# Antibody Fv variants against an HxlR family regulator

The target was an HxlR family transcriptional regulator from Bacillota.

Target sequence: MSKLKEEYSYSLDIYMDLIGGKWKLRILYHLSNGTKRFGELKKLLGSITEKTLTQQLRELEQDKLIIRTVYNEVPPRVEYSMAEYCTDLLPIFKEICIWSIKYAKDNNIQINS

Starting Fv, with heavy (HC) and light (LC) chains each numbered sequentially: VH: EVQLVQSGAEVKKPGESLKISCKGSGYNIRKHYAAWVRQMPGKGLEWMGMIYLKRSITRYSPSFQGQVTISADKSITTAYLQWSSLKASDTAMYYCARYLWPFESESWYWGQGTLVTVSS VL: DIVMTQTPLSSPVTLGQPASISCRSSQSLLNDFGDMDLSWLQQRPGQPPRLLIYKASNRASGVPDRFSGSGAGTDFTLKISRVEAEDVGVYYCMQGLMYPYTFGGGTKVEIK

In silico complex, binder last:
Amino acid sequence: MSKLKEEYSYSLDIYMDLIGGKWKLRILYHLSNGTKRFGELKKLLGSITEKTLTQQLRELEQDKLIIRTVYNEVPPRVEYSMAEYCTDLLPIFKEICIWSIKYAKDNNIQINS
Amino acid sequence: EVQLVQSGAEVKKPGESLKISCKGSGYNIRKHYAAWVRQMPGKGLEWMGMIYLKRSITRYSPSFQGQVTISADKSITTAYLQWSSLKASDTAMYYCARYLWPFESESWYWGQGTLVTVSS
Amino acid sequence: DIVMTQTPLSSPVTLGQPASISCRSSQSLLNDFGDMDLSWLQQRPGQPPRLLIYKASNRASGVPDRFSGSGAGTDFTLKISRVEAEDVGVYYCMQGLMYPYTFGGGTKVEIK
């Protein structure tokens, strides 16, 4: 179920409804590297549960940020890809990551991953 | 196939302005960043800055901030590097590079270089 | 700024023998998504740089399999298993984690 509303008082709330939270940004990052299957995404995301990943992918598909493609095989092969118009978000993500690394360094916050 | 063609070699005097270009063609060039990299004679590589062509978002290395301007044309196929007042120390080879983020195998493409010579 | 330190500065190698180039960064190059933002470039004499390795260990398209990258965190290695005449040039590591992007000082590979 999409969280998007017909109206917003603040444009930032659109961003939060679309890709806010821990996982959607990371899913979009990995899909920018190429199409992935569910199991590949789960492995790349580490601690995410199957239930959570299923829900995140459903929401991203409903919001048209990703494309789910089903191939007629036995068993069916399902792949996910990033929607083309979402690629403009990637430079924004890069700037946020850079800012966060600088903030951590300036404030003696350890980043251990 | 991505191809980058830079403008030709330049011989200039100190104080003159200069704008050099890097035209890209091929797959997904409009989604690329364009970076400028300086290589002084006999020296290594220095990243000068970049532009995200589609949105004209720029970032400069602190060493080059205020020294040069990075821009793009309206069609976002050509990136530019511009000096308002050249110095003799600007004598170098200037490479453009195009890349996507996250870094992929096809994401770092290099132009042939533009030699800029600044002498009295 | 992230400082990139390469060793050796020069690597004369007999044809057919291996070469190994080291790169150390002043901080971890692991990004928020689990990838290492470390690349290796080759610059043959009189030519522009060319991408060899991205994400520390992935060969770029068209790069021979005698080139391999390894390492994580702050320590990275480029290996050439059997040096050929066409491998002469200067090799650079480059980090893409933080602006400004920075390069190692370069390692000249040459045939002795």
């Amino acid at each position: 179920m999409s969280k998007l509303k017909e109206e917003y008082s603040y444009s930032l709330d659109i961003y939060m409804d679309l890709i806010g939270g821990k996982w959607k940004l990371r899913i979009l990052y990995h899909l920018s590297n190429g199409t992935k299957r569910f199991g590949e995404l789960k492995k790349l995301l580490g601690s995410i549960t199957e239930k959570t990943l299923t829900q995140q992918l459903r929401e991203l598909e409903q919001d048209k940020l990703i494309i789910r493609t089903v191939y007629n095989e036995v068993p069916p092969r399902v792949e996910y890809s990033m929607a083309e118009y979402c690629t403009d978000l990637l430079p924004i993500f890069k700037e946020i990551c850079i800012w966060s690394i600088k903030y951590a360094k300036d404030n003696n916050i350890q980043i251990n991953s | 196939e991505v191809q980058l063609v830079q403008s030709g070699a330049e011989v200039k005097k100190p104080g003159e302005s200069l704008k050099i270009s890097c035209k890209g063609s091929g797959y997904n060039i409009r989604k690329h960043y364009a970076a400028w990299v300086r290589q002084m004679p006999g020296k290594g590589l220095e990243w000068m800055g970049m532009i995200y062509l589609k949105r004209s978002i720029t970032r400069y290395s602190p060493s080059f901030q205020g020294q040069v301007t990075i821009s793009a044309d309206k069609s976002i196929t050509t990136a530019y590097l511009q000096w308002s007042s050249l110095k003799a120390s600007d004598t170098a080879m200037y490479y453009c590079a195009r890349y996507l983020w996250p870094f992929e195998s096809e994401s770092w493409y290099w132009g042939q270089g533009t030699l800029v010579t600044v002498s009295s | 700024d992230i400082v990139m330190t390469q060793t050796p500065l020069s690597s004369p190698v007999t044809l057919g023998q291996p070469a190994s180039i080291s790169c150390r960064s002043s901080q971890s190059l692991l990004n928020d998504f689990g990838d290492m933002d470390l690349s290796w470039l080759q610059q043959r004499p009189g030519q522009p740089p060319r991408l060899l390795i991205y994400k520390a260990s992935n060969r770029a398209s068209g790069v021979p399999d005698r080139f391999s990258g390894s390492g994580a965190g702050t320590d990275f290695t480029l290996k050439i298993s059997r040096v050929e005449a066409e491998d002469v040039g200067v090799y650079y590591c480059m980090q893409g984690l933080m602006y400004p992007y920075t390069f190692g000082g370069g390692t000249k590979v040459e045939i002795k």

Binding was never measured; all structures and outcomes here were computational predictions.

## Candidate 1: LC F33N

LC Phe33, in CDR-L1, lay against target Arg26, Tyr29 and Cys97. Asparagine was predicted to make little difference, so the parent sequence stood. It kept the Tyr29 contact and hydrogen-bonded to target His30. New polar contacts may have offset those lost along CDR-L1.

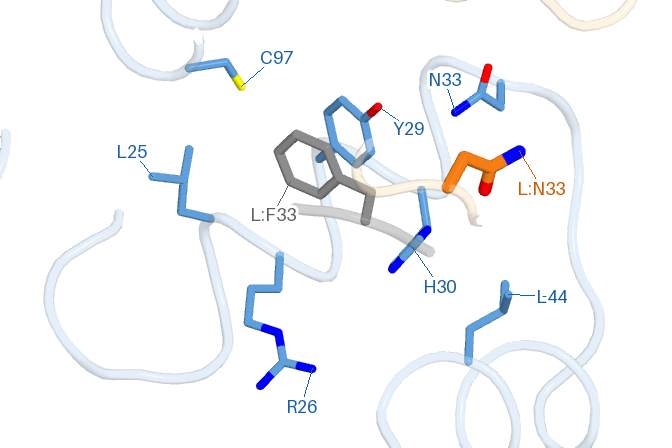
LC F33N near target Arg26, Tyr29 and His30, with the old side chain gray, the new one orange and target residues blue. The close-ups each come from a single predicted structure, whose polar contacts are dashed; the text goes by what most predictions agree on, which may be fewer bonds.

## Candidate 2: LC Y99D

In CDR-L3, LC Tyr99 rested on target Ile98. Aspartate gave a predicted loss and was dropped. It could not be placed reliably, but a short, charged side chain probably suited this hydrophobic spot poorly.

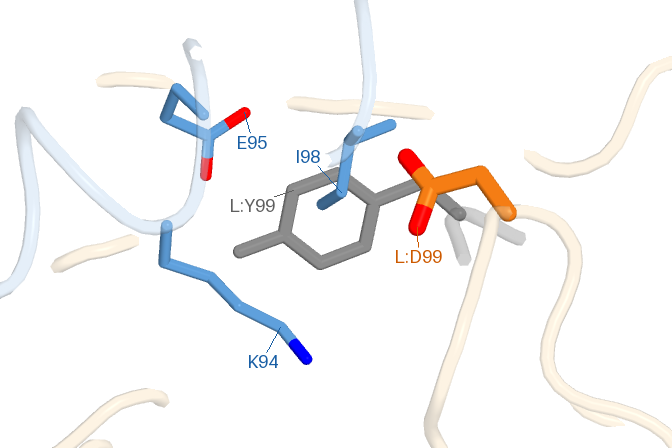
LC Y99D beside target Lys94, Glu95 and Ile98.

## Candidate 3: HC Y33W

HC Tyr33, in CDR-H1, contacted target Pro91. The mutation was expected to be neutral and was not kept. Tryptophan only grazed target Pro91 and Glu95, so its larger ring apparently added little useful surface.

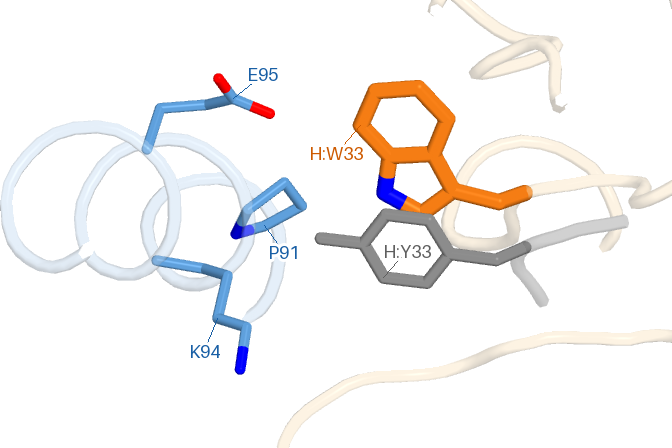
HC Y33W with target Pro91, Lys94 and Glu95.

## Candidate 4: HC P102R

HC Pro102, in CDR-H3, sat against target Tyr29. Arginine was predicted to destabilize the complex, and proline stayed. No dependable structure emerged, although the loop may have needed proline's rigidity.

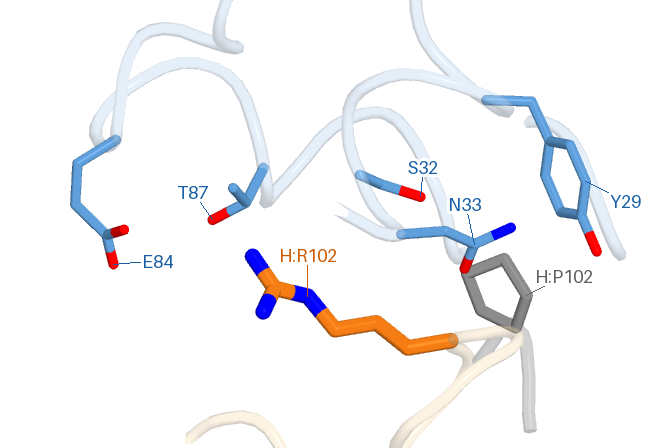
HC P102R near target Tyr29, Ser32 and Asn33.

## Candidate 5: HC Y33L

Leucine replaced HC Tyr33 against target Pro91. With neither gain nor loss predicted, the parent sequence was retained. Leucine preserved the contact, suggesting that this position did not require an aromatic ring.

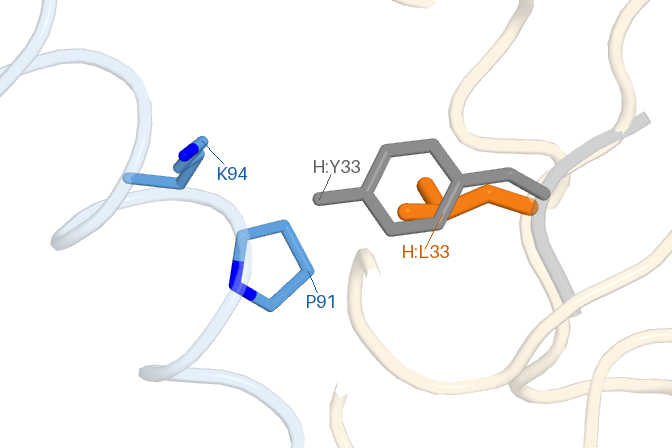
HC Y33L beside target Pro91 and Lys94.

## Candidate 6: HC W101L

HC Trp101, in CDR-H3, touched target Tyr29, Leu90, Phe93 and Lys94. Leucine brought a predicted gain and entered the parent sequence.

It lay against target Ser32 and Asn33 instead, and the loop's contacts were redistributed. HC Pro102 moved from target Tyr29 to Leu90 and Lys94, HC Phe103 took up Tyr29, and HC Glu104 left Asn33. Removing the bulky indole probably let neighboring residues settle onto the surface it had occupied.

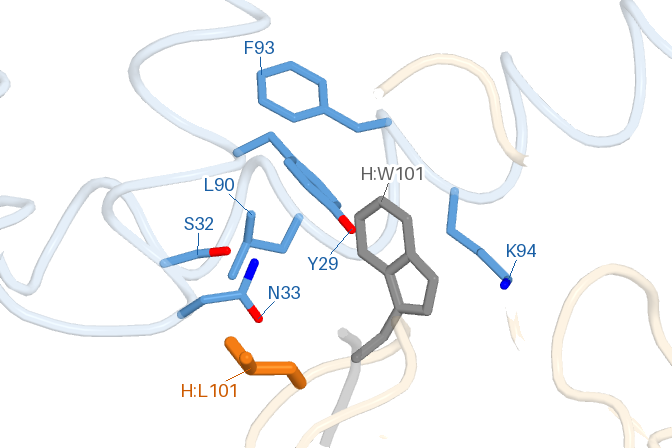
HC W101L among target Tyr29, Ser32, Asn33, Leu90, Phe93 and Lys94.

## Candidate 7: HC L101Y

HC Leu101, next to target Ser32 and Asn33, became tyrosine. This was expected to hurt badly, so leucine remained. Tyrosine's placement was uncertain, but like tryptophan it may have crowded the loop.

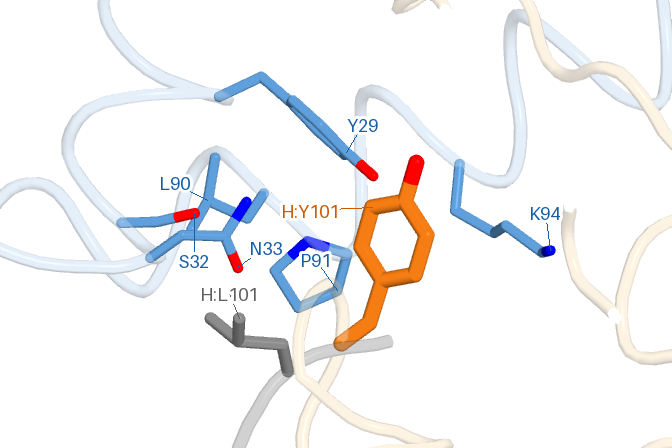
HC L101Y near target Ser32, Asn33 and Leu90.

## Candidate 8: LC M98T

LC Met98, in CDR-L3, leaned on target Ile101. Threonine was rejected as a predicted loss. It only brushed target Ile98, while LC Tyr99 lost target Lys94 and HC Leu101 lost target Asn33. The shorter, more polar side chain seemed to lack methionine's hydrophobic reach.

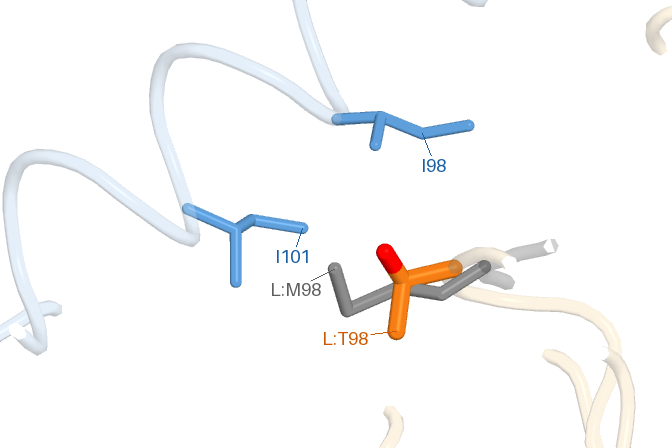
LC M98T with target Ile98 and Ile101.

## Candidate 9: HC F103L

The ring of HC Phe103, in CDR-H3, met target Tyr29, Phe93 and Lys94. Leucine was predicted to destabilize the complex and was discarded. It touched target Tyr29 and Asn33, and LC Met98 gained target Lys102. Those contacts apparently could not replace the ring's packing against Phe93 and Lys94.

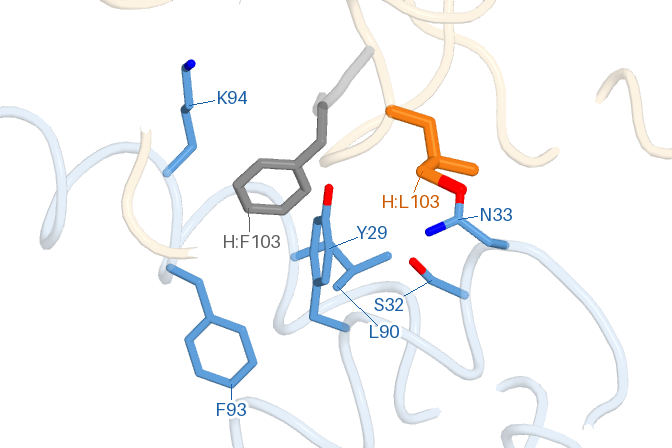
HC F103L among target Tyr29, Asn33, Phe93 and Lys94.

## Candidate 10: LC D32G

LC Asp32, in CDR-L1, made a backbone hydrogen bond to target Arg26 and touched Cys97. Glycine was expected to help, and it joined HC W101L in the parent sequence.

Glycine itself scarcely reached Cys97, but neighboring LC Phe33 gained target Phe93. A more flexible backbone may have seated that ring better, or the benefit may have come from removing a charge beside a hydrophobic patch.

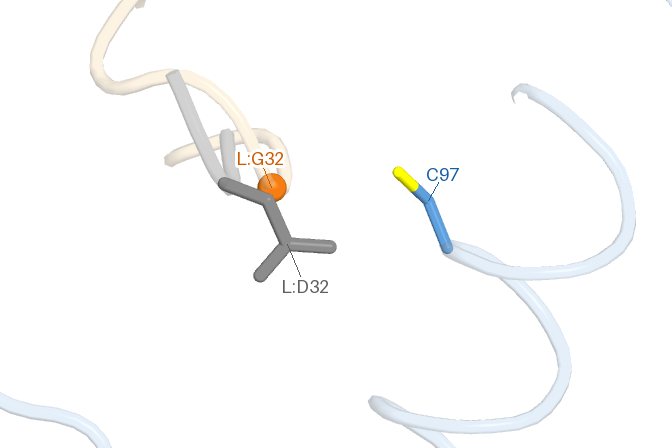
LC D32G beside target Cys97.

## Candidate 11: HC R30S

HC Arg30, in CDR-H1, had no persistent contact with the target. Serine left the prediction essentially unchanged and was not adopted. It found no partner either, consistent with a position outside the interface.

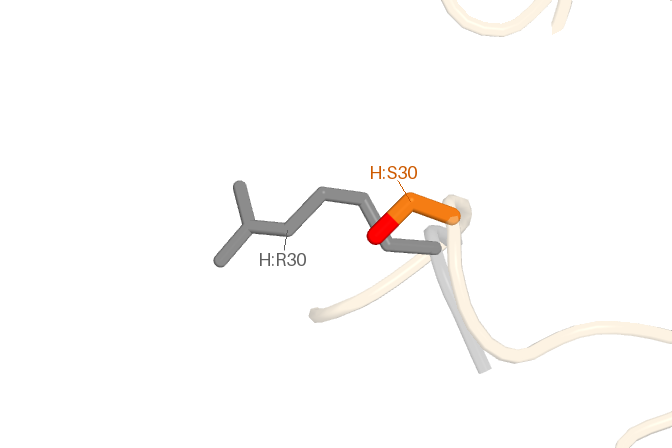
HC R30S, with no target residue near enough to draw.

## Candidate 12: HC P102T

HC Pro102 now rested on target Leu90 and Lys94, with a backbone hydrogen bond to the latter. A predicted loss ruled out threonine. It only skimmed both residues, and although HC Leu101 gained Leu90, both it and LC Lys55 lost target Asn33. As with arginine, the loop probably missed proline's constrained shape.

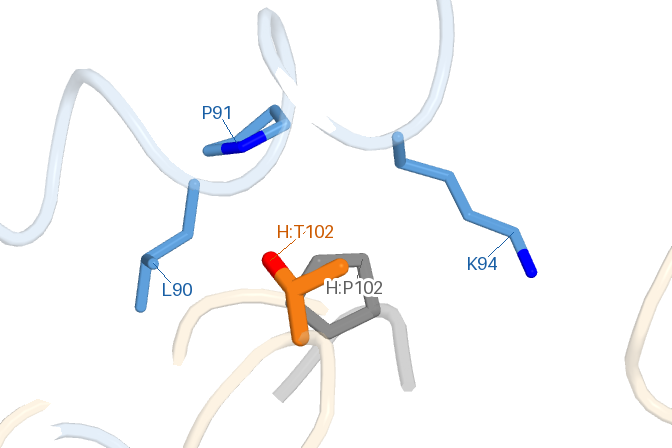
HC P102T near target Leu90, Pro91 and Lys94.

## Candidate 13: LC N31T

LC Asn31, in CDR-L1, hydrogen-bonded to target Tyr29. The mutation was expected to hurt and was set aside. Threonine made no lasting contact, and LC Phe33 lost target Phe93. Its hydroxyl likely could not reach as far as the asparagine amide.

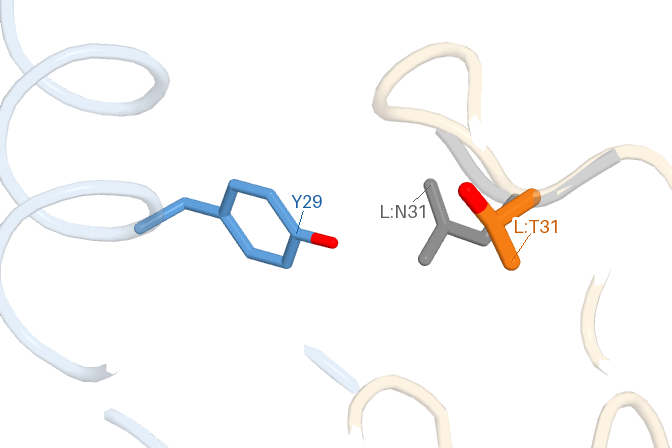
LC N31T beside target Tyr29.

## Candidate 14: LC F33L

In the current parent sequence, LC Phe33 nestled among target Leu25, Arg26, Tyr29, Phe93 and Cys97. Leucine produced a large predicted loss, so phenylalanine stayed. Only the Arg26 and Tyr29 contacts survived, though LC Leu30 gained target Ile111 and Asn112.

Leucine probably underfilled the site without offering a compensating hydrogen bond, as asparagine had. Asparagine, however, had been tested in an earlier parent sequence, where the ring was less enclosed.

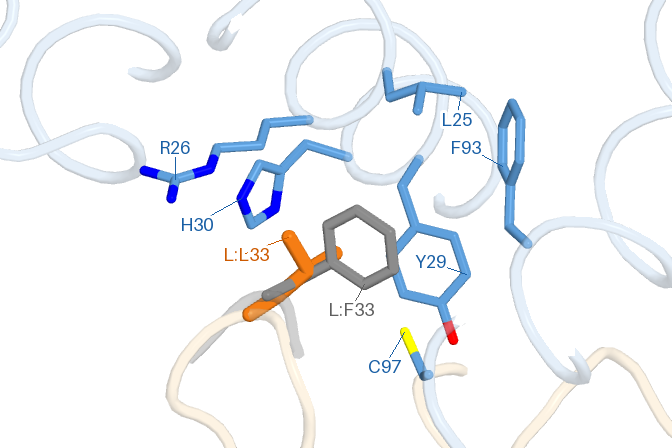
LC F33L among target Leu25, Arg26, Tyr29, Phe93 and Cys97.

## Candidate 15: HC K31L

HC Lys31, in CDR-H1, formed a salt bridge with target Glu84. Leucine was expected neither to help nor to hurt and was not carried forward. It made no consistent contact, and LC Phe33 lost target Phe93. The salt bridge apparently contributed little, as is common for exposed ion pairs.

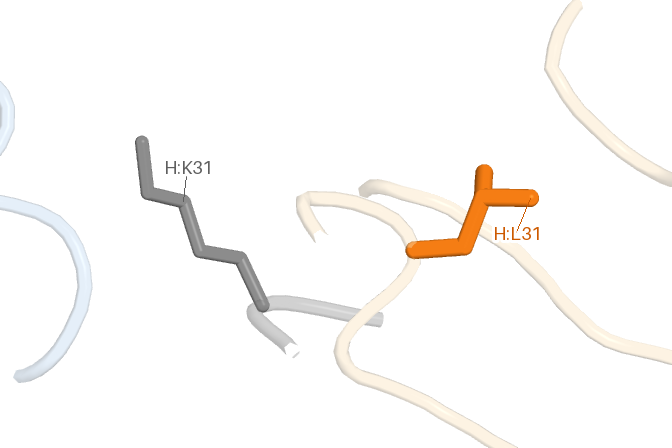
HC K31L, with the old binder overlaid on the new pose and no target residue close enough to show.

## Candidate 16: LC F33Y

This mutation added a hydroxyl to LC Phe33, which contacted target Leu25, Arg26, Tyr29, Phe93 and Cys97. It was predicted to destabilize the complex and was dropped. Tyrosine kept only Leu25 and Tyr29. Elsewhere, HC Tyr33 picked up target Pro91, but HC Pro102 lost its hydrogen bond to target Lys94. The hydroxyl may have fitted poorly in the largely nonpolar site.

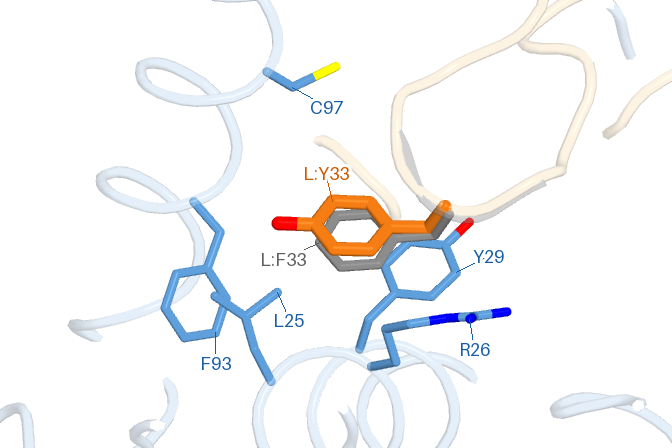
LC F33Y with target Leu25, Arg26, Tyr29, Phe93 and Cys97.

## Candidate 17: HC L101S

Serine replaced HC Leu101 against target Ser32 and Asn33. No appreciable change was predicted, and the parent sequence stood. Serine made only glancing contact with both, and LC Phe33 lost target Phe93 and Cys97. Meanwhile, HC Lys54 gained polar bonds to target Glu84, and LC Lys55 a hydrogen bond to target Tyr29. This suggested that leucine's advantage over tryptophan had come mainly from shedding bulk.

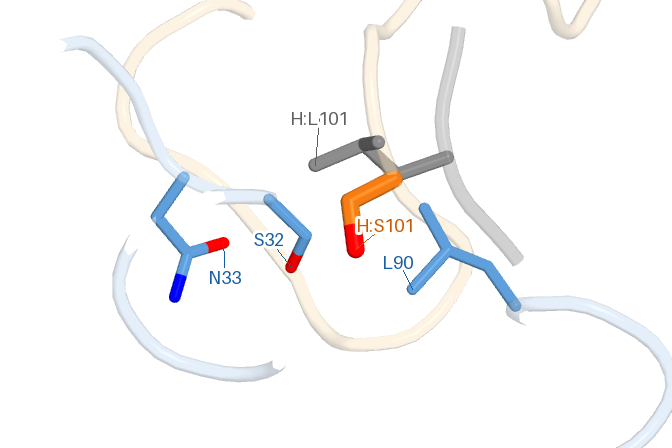
HC L101S near target Ser32, Asn33 and Leu90.

## Final design: HC W101L/LC D32G

The best design carried HC W101L/LC D32G, a large predicted gain over the start. Its interface was modelled with moderate confidence.

Final sequence: VH: EVQLVQSGAEVKKPGESLKISCKGSGYNIRKHYAAWVRQMPGKGLEWMGMIYLKRSITRYSPSFQGQVTISADKSITTAYLQWSSLKASDTAMYYCARYLLPFESESWYWGQGTLVTVSS VL: DIVMTQTPLSSPVTLGQPASISCRSSQSLLNGFGDMDLSWLQQRPGQPPRLLIYKASNRASGVPDRFSGSGAGTDFTLKISRVEAEDVGVYYCMQGLMYPYTFGGGTKVEIK

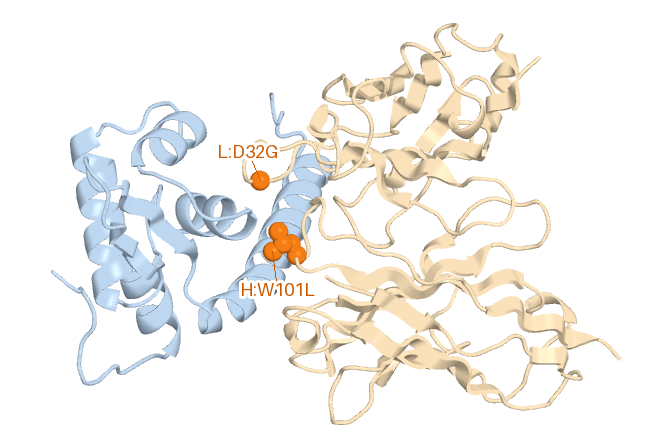
The whole complex, with the target pale blue, the binder pale orange and HC W101L/LC D32G marked by orange spheres.

## What the predictions favored

The predictions favored phenylalanine at LC 33 and HC 103, against the helical surface around target Tyr29 and Phe93. Supporting these were proline at HC 102 on target Leu90 and Lys94, and asparagine at LC 31, hydrogen-bonded to Tyr29. Target Ile98 and Ile101 were best served by large, mostly hydrophobic side chains, LC Met98 and Tyr99. Smaller residues suited two nearby positions: leucine or serine at HC 101, and glycine at LC 32. HC positions 30, 31 and 33 tolerated the mutations tried.

The choices to avoid were bulky aromatics at HC 101, aspartate at LC 32, short polar residues at LC 98 and 99, and replacement of HC Pro102, HC Phe103 or LC Asn31. With both retained mutations in place, LC Phe33 was also best left alone, since even leucine and tyrosine were expected to hurt.